Nanobody mutations against a metal-binding protein from Endozoicomonas montiporae

Target sequence: MQDSIHGHNVLNLIREHNQPVNIDELLTAISQHFGTESRFHTCSAEGLSADQLVELFLAKGKLVLENEQIHFVGCRCKH

Starting nanobody (VHH), numbered sequentially along the chain: EVQLVESGGGVVQPGGSLRLSCVASRITVGDTWMAWYRQTPGNQRDWLATIFSIGLIYYADSVKGRFTVSRDNAKNTVYLQMNSLRPEDTALYYCRDILNNYWGQGTLVTVSS

Backbone model:
């Protein structure tokens, strides 16, 4: 039985990627890094699938989609 | 078996408008990530917009302010409203179910004087 993975690990994966990631590529990267059956949690939610976690981060403004690519919000100042 | 069927394409003058429909079967459009793309001959498909299951919508810079995505869960349909059309918008338009990686057959939009 796999442990639940804290969502900050996914944010770190995005930050460490060093280049823009399409939404397709992000989900694939999460699956490859953590496993296809992994569940995720945050301070406010448990039992999330990868797509549900990504949506939570989009809703909270931690991630944005720009030109089909996922960006961590802390990188937006380069515009 | 998932099927995505685009419709609503046609010939329109520059400055005109069209509304495309994408009707889905065997999935629920509100439970997946739906997107619109377009393709011209000899080129890769260009992303236009994504609507997430929670209702967030993002647009490509090239179409912001001219194109609007909406979703009707009762009809299991996603729409692309295209306004202020330009000749460079001429393309085959596809909808896609991102989470399941299904594509429709496309509907042709021609913008010509």
């Amino acid at each position: 039985m796999q442990d639940s993975i804290h969502g900050h690990n996914v944010l770190n994966l995005i930050r460490e990627h060093n280049q823009p990631v399409n939404i397709d590529e992000l989900l694939t990267a999460i699956s490859q890094h953590f496993g296809t059956e992994s569940r995720f949690h945050t301070c406010s939610a448990e039992g999330l699938s990868a797509d549900q976690l990504v949506e939570l981060f989009l809703a909270k403004g931690k991630l944005v989609l720009e030109n089909e690519q996922i960006h961590f919000v802390g990188c937006r100042c380069k515009h | 078996e998932v099927q995505l069927v685009e419709s609503g394409g046609g010939v329109v003058q520059p400055g005109g408008s069209l509304r495309l429909s994408c009707v889905a079967s065997r999935i629920t459009v509100g439970d997946t990530w739906m997107a619109w793309y377009r393709q011209t001959p000899g080129n890769q498909r260009d992303w236009l917009a994504t609507i997430f299951s929670i209702g967030l919508i993002y647009y490509a810079d090239s179409v912001k302010g001219r194109f609007t995505v909406s979703r009707d869960n009762a009809k299991n349909t996603v729409y692309l409203q295209m306004n202020s059309l330009r000749p460079e918008d001429t393309a085959l338009y596809y909808c896609r179910d991102i989470l399941n990686n299904y594509w429709g057959q496309g509907t042709l939009v021609t913008v010509s004087s």

All structures and effects on binding described here come from computational prediction, with none measured at the bench.

1. Round 1 pairs S53N and I54L in the binder's CDR2. S53 only grazes target E55, while I54 rests against it and hydrogen-bonds to it through the backbone. Predicted call: reduces binding relative to the starting design, which remains the incumbent. N53 and binder G55 gain backbone hydrogen bonds to target E55, and L54 keeps the old contacts. However, binder W33 loses its hydrogen bond and packing with that glutamate, which may outweigh the gains.

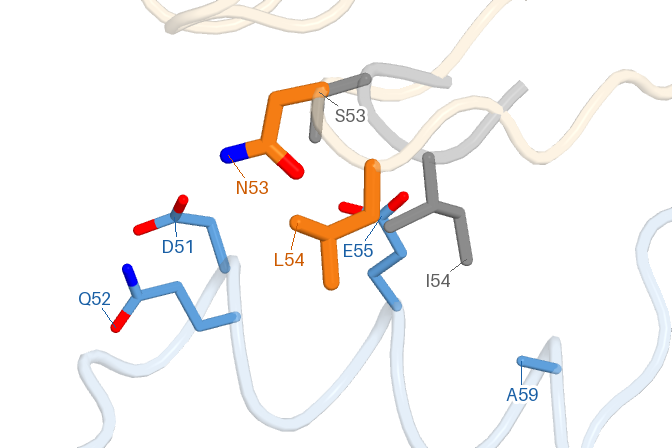
S53N and I54L, with old side chains in gray, new ones in orange and target D51, Q52, E55 and A59 in blue. These views use one predicted model apiece and draw its polar contacts as dashes; a bond that most other predictions lack is treated as absent in the text.

2. Round 2 takes I54L alone, changing the isoleucine that lies against target E55. Our calculations indicate that it disfavors complex formation. L54 makes the same contacts, but binder W33 again lets go of target E55, and binder W47 loses target L65. Moving the side-chain branch seems to unsettle the neighboring interface, and could account for round 1 as well.

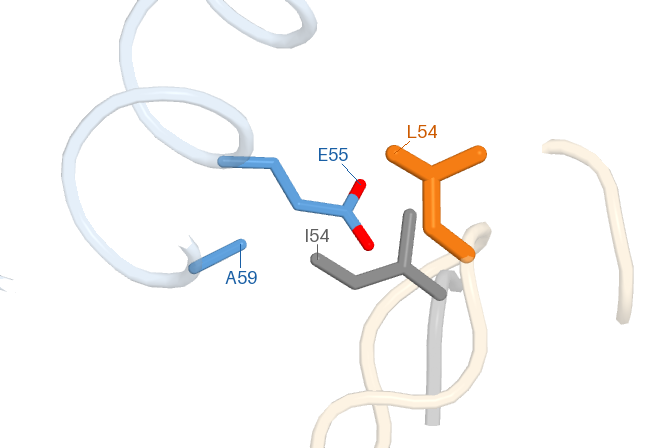
I54L beside target E55 and A59.

3. Round 3 combines S53T with L99I in CDR3. Binder S53 brushes target E55, and L99 sits against target D51. Applied to this binder, the pair is predicted to be about neutral and is not kept. T53 adds packing and hydrogen bonds with target E55, I99 stays on target D51, and binder I98 reaches target D24. These extra contacts bring no evident net gain.

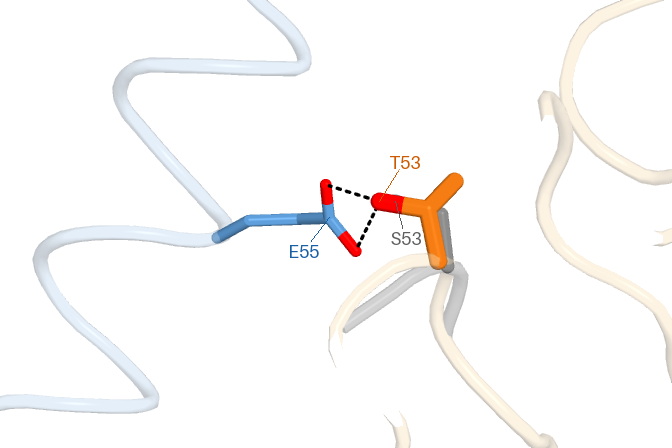
S53T beside target E55.

4. Round 4 makes F52Y in CDR2, where the phenylalanine nestles among target I23, E55, L58 and L65. With this mutation, binding would probably be severely compromised. The model cannot place the variant reliably, so there are no new contacts to read. One possibility is that this largely hydrophobic site has no room or partner for the added hydroxyl.

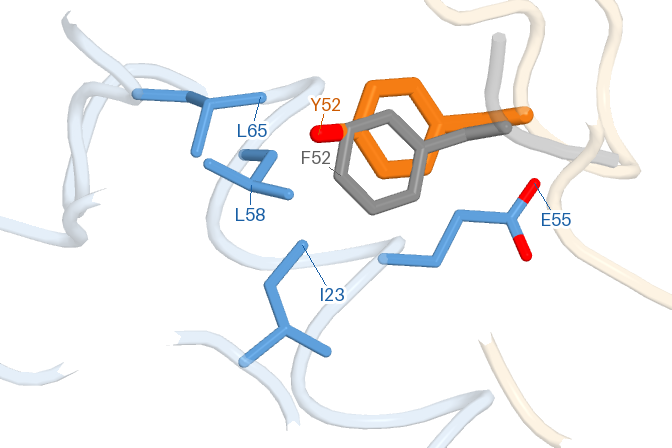
F52Y with target I23, E55, L58 and L65.

5. Round 5 makes T50Y, at a CDR2 threonine that only just reaches target L65. The mutation is predicted to be favorable for binding, and the variant becomes the incumbent. Y50 spreads across target I23, L65 and E68, while binder framework residue Y37 gives up its hydrogen bond and packing with E68. The larger ring probably covers enough hydrophobic surface to pay for that loss.

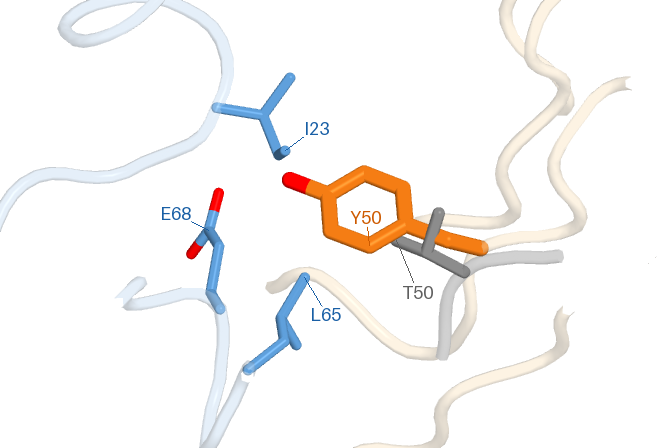
T50Y with target I23, L65 and E68.

6. Round 6 brings R96H and L99N into CDR3. Binder R96 forms a salt bridge with target D24, and L99 leans on target D51. If tested, the pair should come out far behind the incumbent. H96 finds no lasting partner, and binder W47 loses target L65, although N99 hydrogen-bonds to target D51 and binder S53 to target E55. The missing salt bridge may contribute here, but the two mutations are not separated.

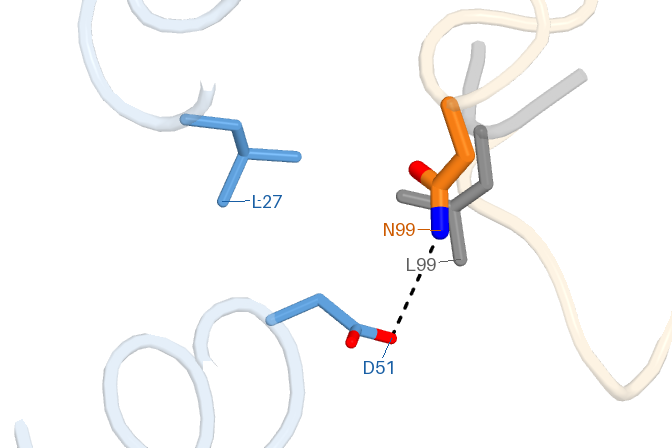
L99N near target L27 and D51.

7. Round 7 couples L99N with N100R. Binder L99 contacts target D51, whereas N100 has no persistent contact. Predicted call: weakens binding. N99 again hydrogen-bonds to target D51, and R100 remains unengaged. Binder S53 gains a hydrogen bond to target E55, and binder R96 and I98 settle against target D24, but binder I54 loses its backbone bond to E55. This mixed exchange does not clearly explain the decline.

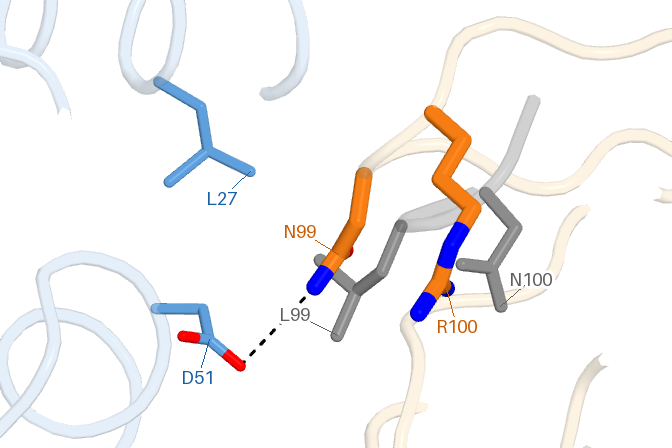
L99N and N100R, with target L27 and D51.

8. Round 8 combines the reversion Y50T with S53R. Binder Y50 covers target I23, L65 and E68, and S53 now has a backbone hydrogen bond to target E55. Our calculations indicate that the pair is roughly neutral toward complex formation, so the incumbent stands. T50 retreats to a glancing contact with target L65, binder Y37 recovers target E68, and R53 forms salt bridges with target D51 and E55. The variant is simply the starting design plus S53R, yet it matches the Y50 design, which suggests that a positive charge facing this acidic patch is worth about as much as the tyrosine.

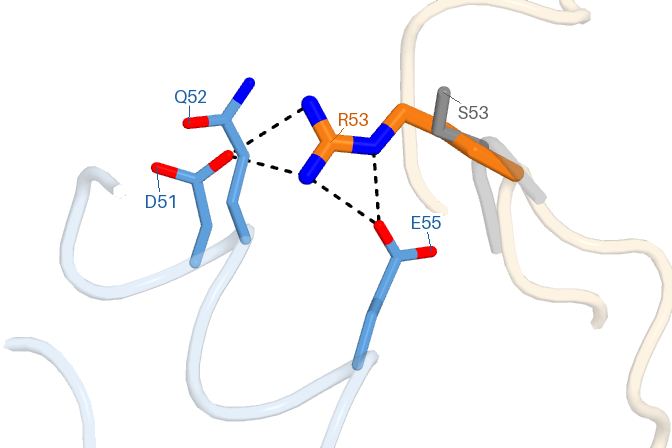
S53R with target D51, Q52 and E55.

9. Round 9 makes L99K, replacing the leucine next to target D51. In this binder, the mutation is predicted to be strongly detrimental. K99 stays against D51 and adds a salt bridge, binder Y37 regains a hydrogen bond to target E68, and binder S53 trades its backbone bond to target E55 for another hydrogen bond. The contacts do not explain so large a drop, and a new charge pair is evidently no guarantee of improvement.

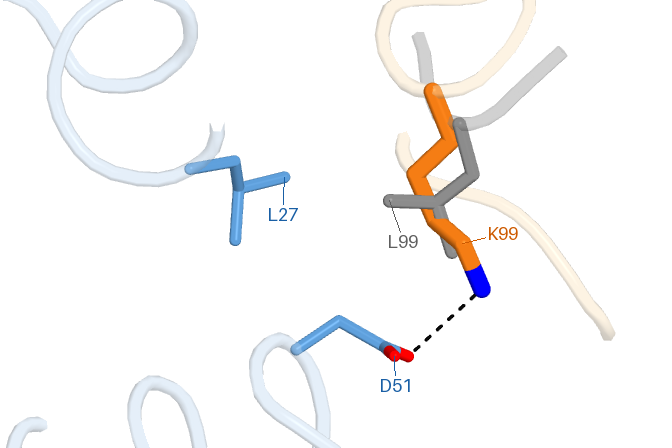
L99K near target L27 and D51.

10. Round 10 pairs F52V with L56I in CDR2. Binder F52 touches target I23, E55, L58 and L65, and L56 lies over target L58 and A59. With both mutations, binding would probably be compromised. V52 retains only target E55, and I56 only target A59. Binder W33 shifts toward target L58 and away from target L27 and D51. The likely cost is thinner hydrophobic coverage, though it cannot be assigned to either mutation alone.

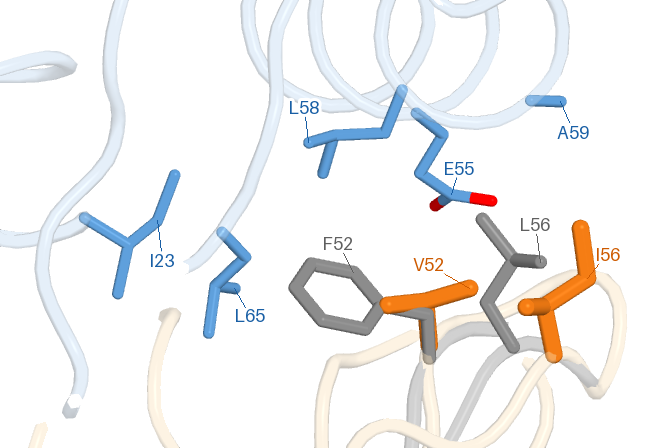
F52V and L56I with target I23, E55, L58, A59 and L65.

11. Round 11 makes S53N and Y58N, both in CDR2. Binder S53 holds target E55 through a backbone hydrogen bond, and Y58 rests on target L65. The pair is predicted to be highly unfavorable for binding. Both asparagines preserve those contacts, but binder W47 loses target L65. A small amide probably shields that leucine less well than an aromatic ring, although S53N may share the responsibility.

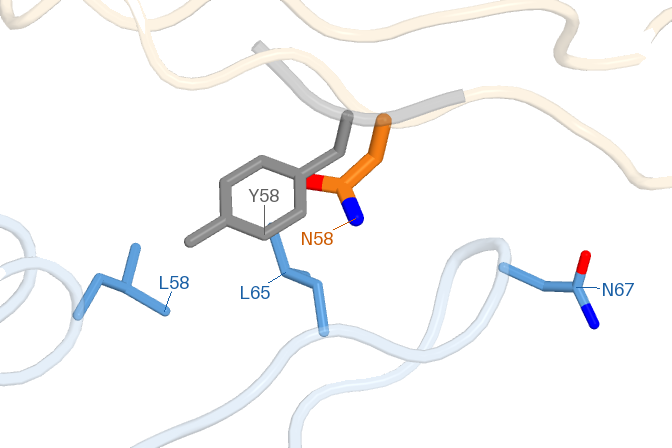
Y58N with target L58, L65 and N67.

12. Round 12 combines Y50V with S53K. Binder Y50 spans target I23, L65 and E68, and S53 makes its backbone bond to target E55. If tested, this variant should come out ahead, and it becomes the incumbent. K53 keeps the backbone bond, lies along E55 and forms a salt bridge with target D51. V50 only skims target L65, binder Y37 hydrogen-bonds to target E68 again, and binder R96 and I98 close on target D24. As in round 8, a positive residue at 53 seems to suit the acidic helix, though the valine may also contribute.

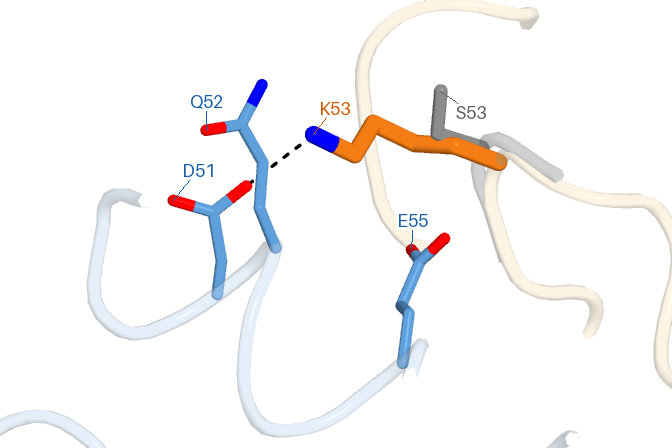
S53K with target D51, Q52 and E55.

13. Round 13 joins T28D in CDR1 to the reversion K53S. Binder T28 has no stable target contact, while K53 engages target D51 and E55. Predicted call: reduces binding. D28 also stays clear of the target, and S53 keeps only the backbone bond to E55. Losing the lysine's salt bridge and packing is the likelier cause, but an added negative charge could also matter against an acidic surface.

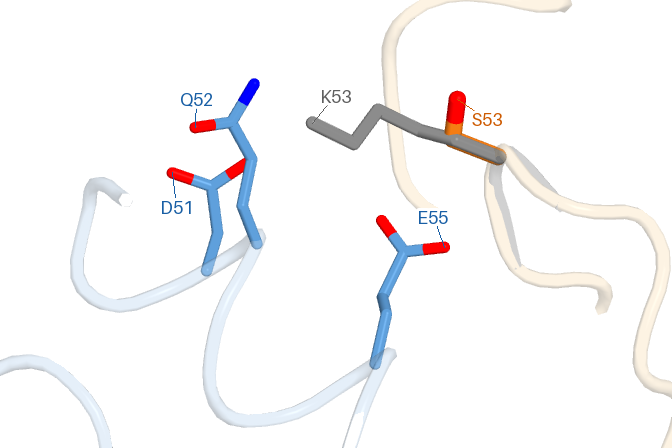
K53S with target D51, Q52 and E55.

14. Round 14 makes K53H alone, replacing the lysine that pairs with target D51 and runs along target E55. Our calculations indicate that it strongly disfavors complex formation. H53 keeps just a faint contact with E55, with neither the salt bridge nor the backbone bond. Histidine is shorter, stiffer and mostly uncharged at neutral pH, so the result supports a role for the lysine's reach and charge.

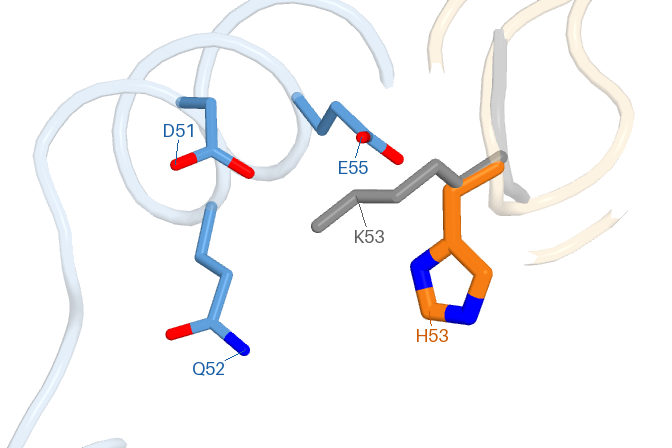
K53H with target D51, Q52 and E55.

15. Round 15 pairs F52T with R96Y. Binder F52 sits among target I23, E55 and L58, and R96 lies against target D24 in a salt bridge. Applied to this binder, the pair is predicted to be very detrimental. T52 contacts only target E55, now with a hydrogen bond, and Y96 hydrogen-bonds to D24. Binder W33 moves toward target L58, losing target L27, D51 and its hydrogen bond to E55. The resemblance to round 10 suggests that the F52 ring helps hold W33 in place, although neither round changes F52 alone.

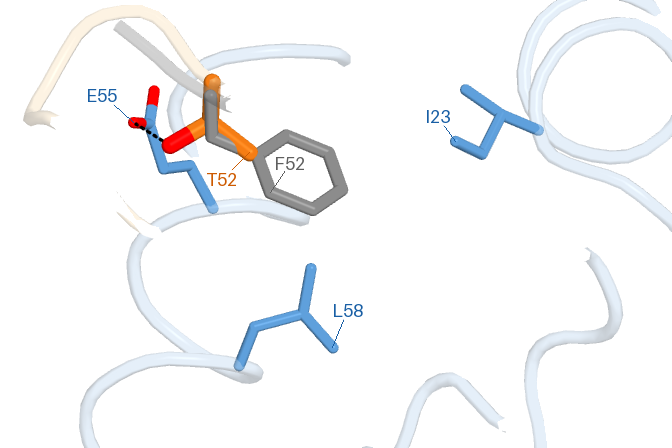
F52T with target I23, E55 and L58.

16. Round 16 applies R96H and L99N to the incumbent carrying V50 and K53. Binder R96 is salt-bridged to target D24, and L99 touches target D51. With these mutations, binding would probably be improved, and the variant becomes the incumbent. H96 only grazes D24, and binder I54 loses its backbone bond to target E55, but N99 both hydrogen-bonds to D51 and rests on target L27. The same pair fares very poorly in round 6, so its effect depends on the residues at 50 and 53. Perhaps K53, also holding D51, helps seat N99, but the contacts explain the reversal only in part.

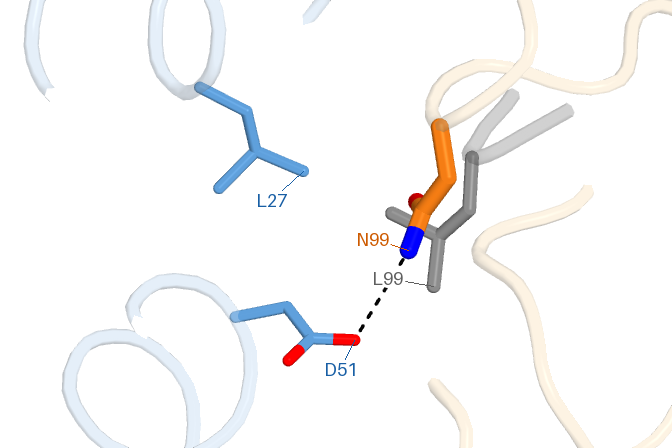
L99N with target L27 and D51.

17. Round 17 makes I54V and I98Y. Binder I54 lies against target E55, and I98 against target I23 and D24. The pair is predicted to be unfavorable for binding. Both replacements keep those partners, and the binder gains a few contacts, including a hydrogen bond from H96 to target D24, but N99 loses target L27. The bulkier Y98 may nudge its neighbor away, though I54V could also be at fault.

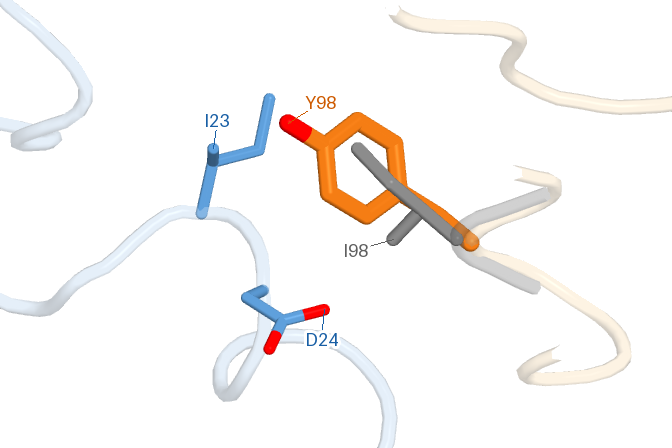
I98Y with target I23 and D24.

18. Round 18 makes W33T in CDR1. The tryptophan covers target I23, L27, D51, V54 and E55 and hydrogen-bonds to E55. If tested, the variant should come out far behind the incumbent. T33 keeps only a hydrogen bond to E55, and the binder docks differently. The broad indole ring appears to anchor the pose in a way that a small polar side chain cannot.

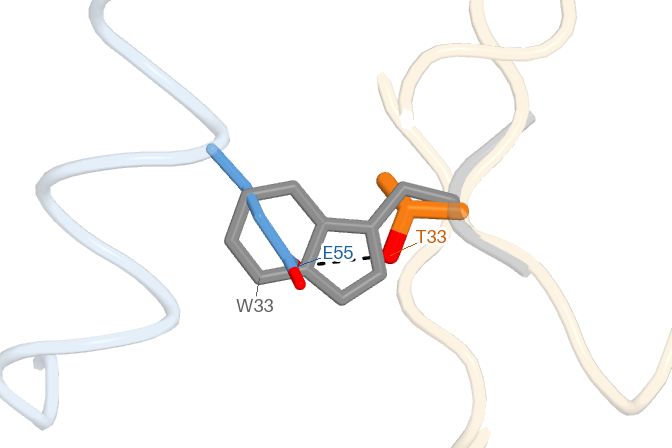
W33T beside target E55, with the old binder laid onto the new pose.

19. Round 19 combines F52D with K53R. Binder F52 contacts target I23, E55 and L58, and K53 engages target D51 and E55. Predicted call: greatly reduces binding. No trustworthy binding arrangement emerges. Since arginine at 53 is accommodated in round 8, the likelier cause is D52, which would put a negative charge between hydrophobic residues and next to target E55.

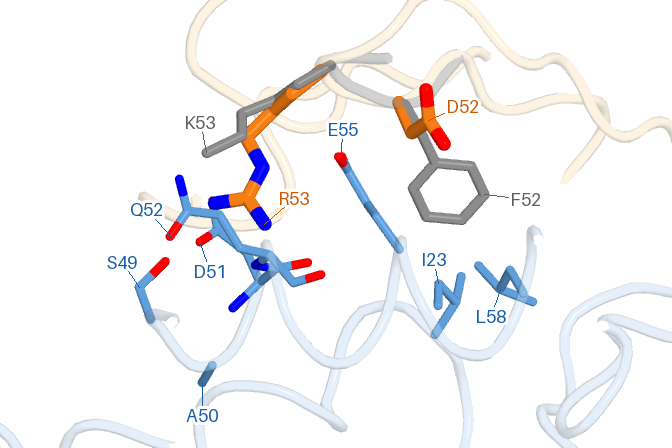
F52D and K53R laid onto the earlier design's pose, with target residues including I23, D51, E55 and L58.

The best design overall is the round 16 incumbent, which carries T50V, S53K, R96H and L99N. Its interface is modelled with confidence, and it is predicted to bind far better than the starting nanobody.

Final sequence: EVQLVESGGGVVQPGGSLRLSCVASRITVGDTWMAWYRQTPGNQRDWLAVIFKIGLIYYADSVKGRFTVSRDNAKNTVYLQMNSLRPEDTALYYCHDINNNYWGQGTLVTVSS

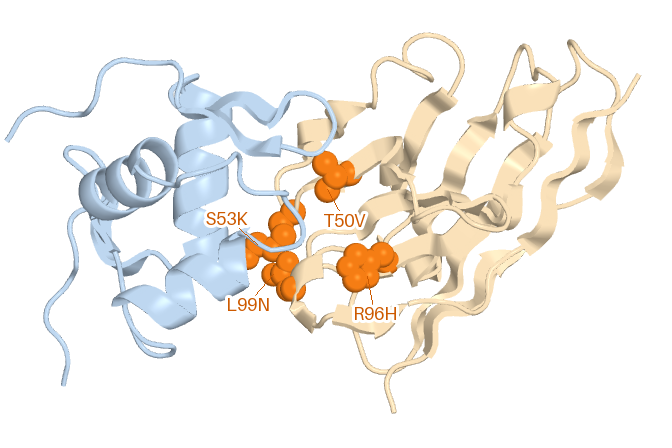
The whole final complex, with the target in pale blue, the binder in pale orange and side chains that differ from the start as orange spheres.

Against this target, the predictions favor aromatic coverage of a hydrophobic patch, with polar partners for the acidic residues around it. Binder W33 and F52 carry the center, together covering target I23, L27, V54 and L58 and lying against E55. Every variant that changes either fares worse, even with the modest F52Y. Binder W47, L56 and Y58 extend the coverage over target L58, A59 and L65, and are best kept hydrophobic or aromatic. Isoleucine remains the preferred residue at binder 54 and 98.

At binder 53, the predictions favor a long, positively charged side chain facing target D51 and E55, with lysine the best supported and histidine a poor substitute. Position 50 can use tyrosine for packing, or a small residue that leaves binder Y37 bonded to target E68. H96 with N99, which reaches target L27 and D51, is favored in the V50/K53 background but not with Y50/S53. The changes to avoid are shrinking the central aromatics or adding polarity to them, leucine at 54 and lysine at 99, where even a new salt bridge comes with much weaker predicted binding.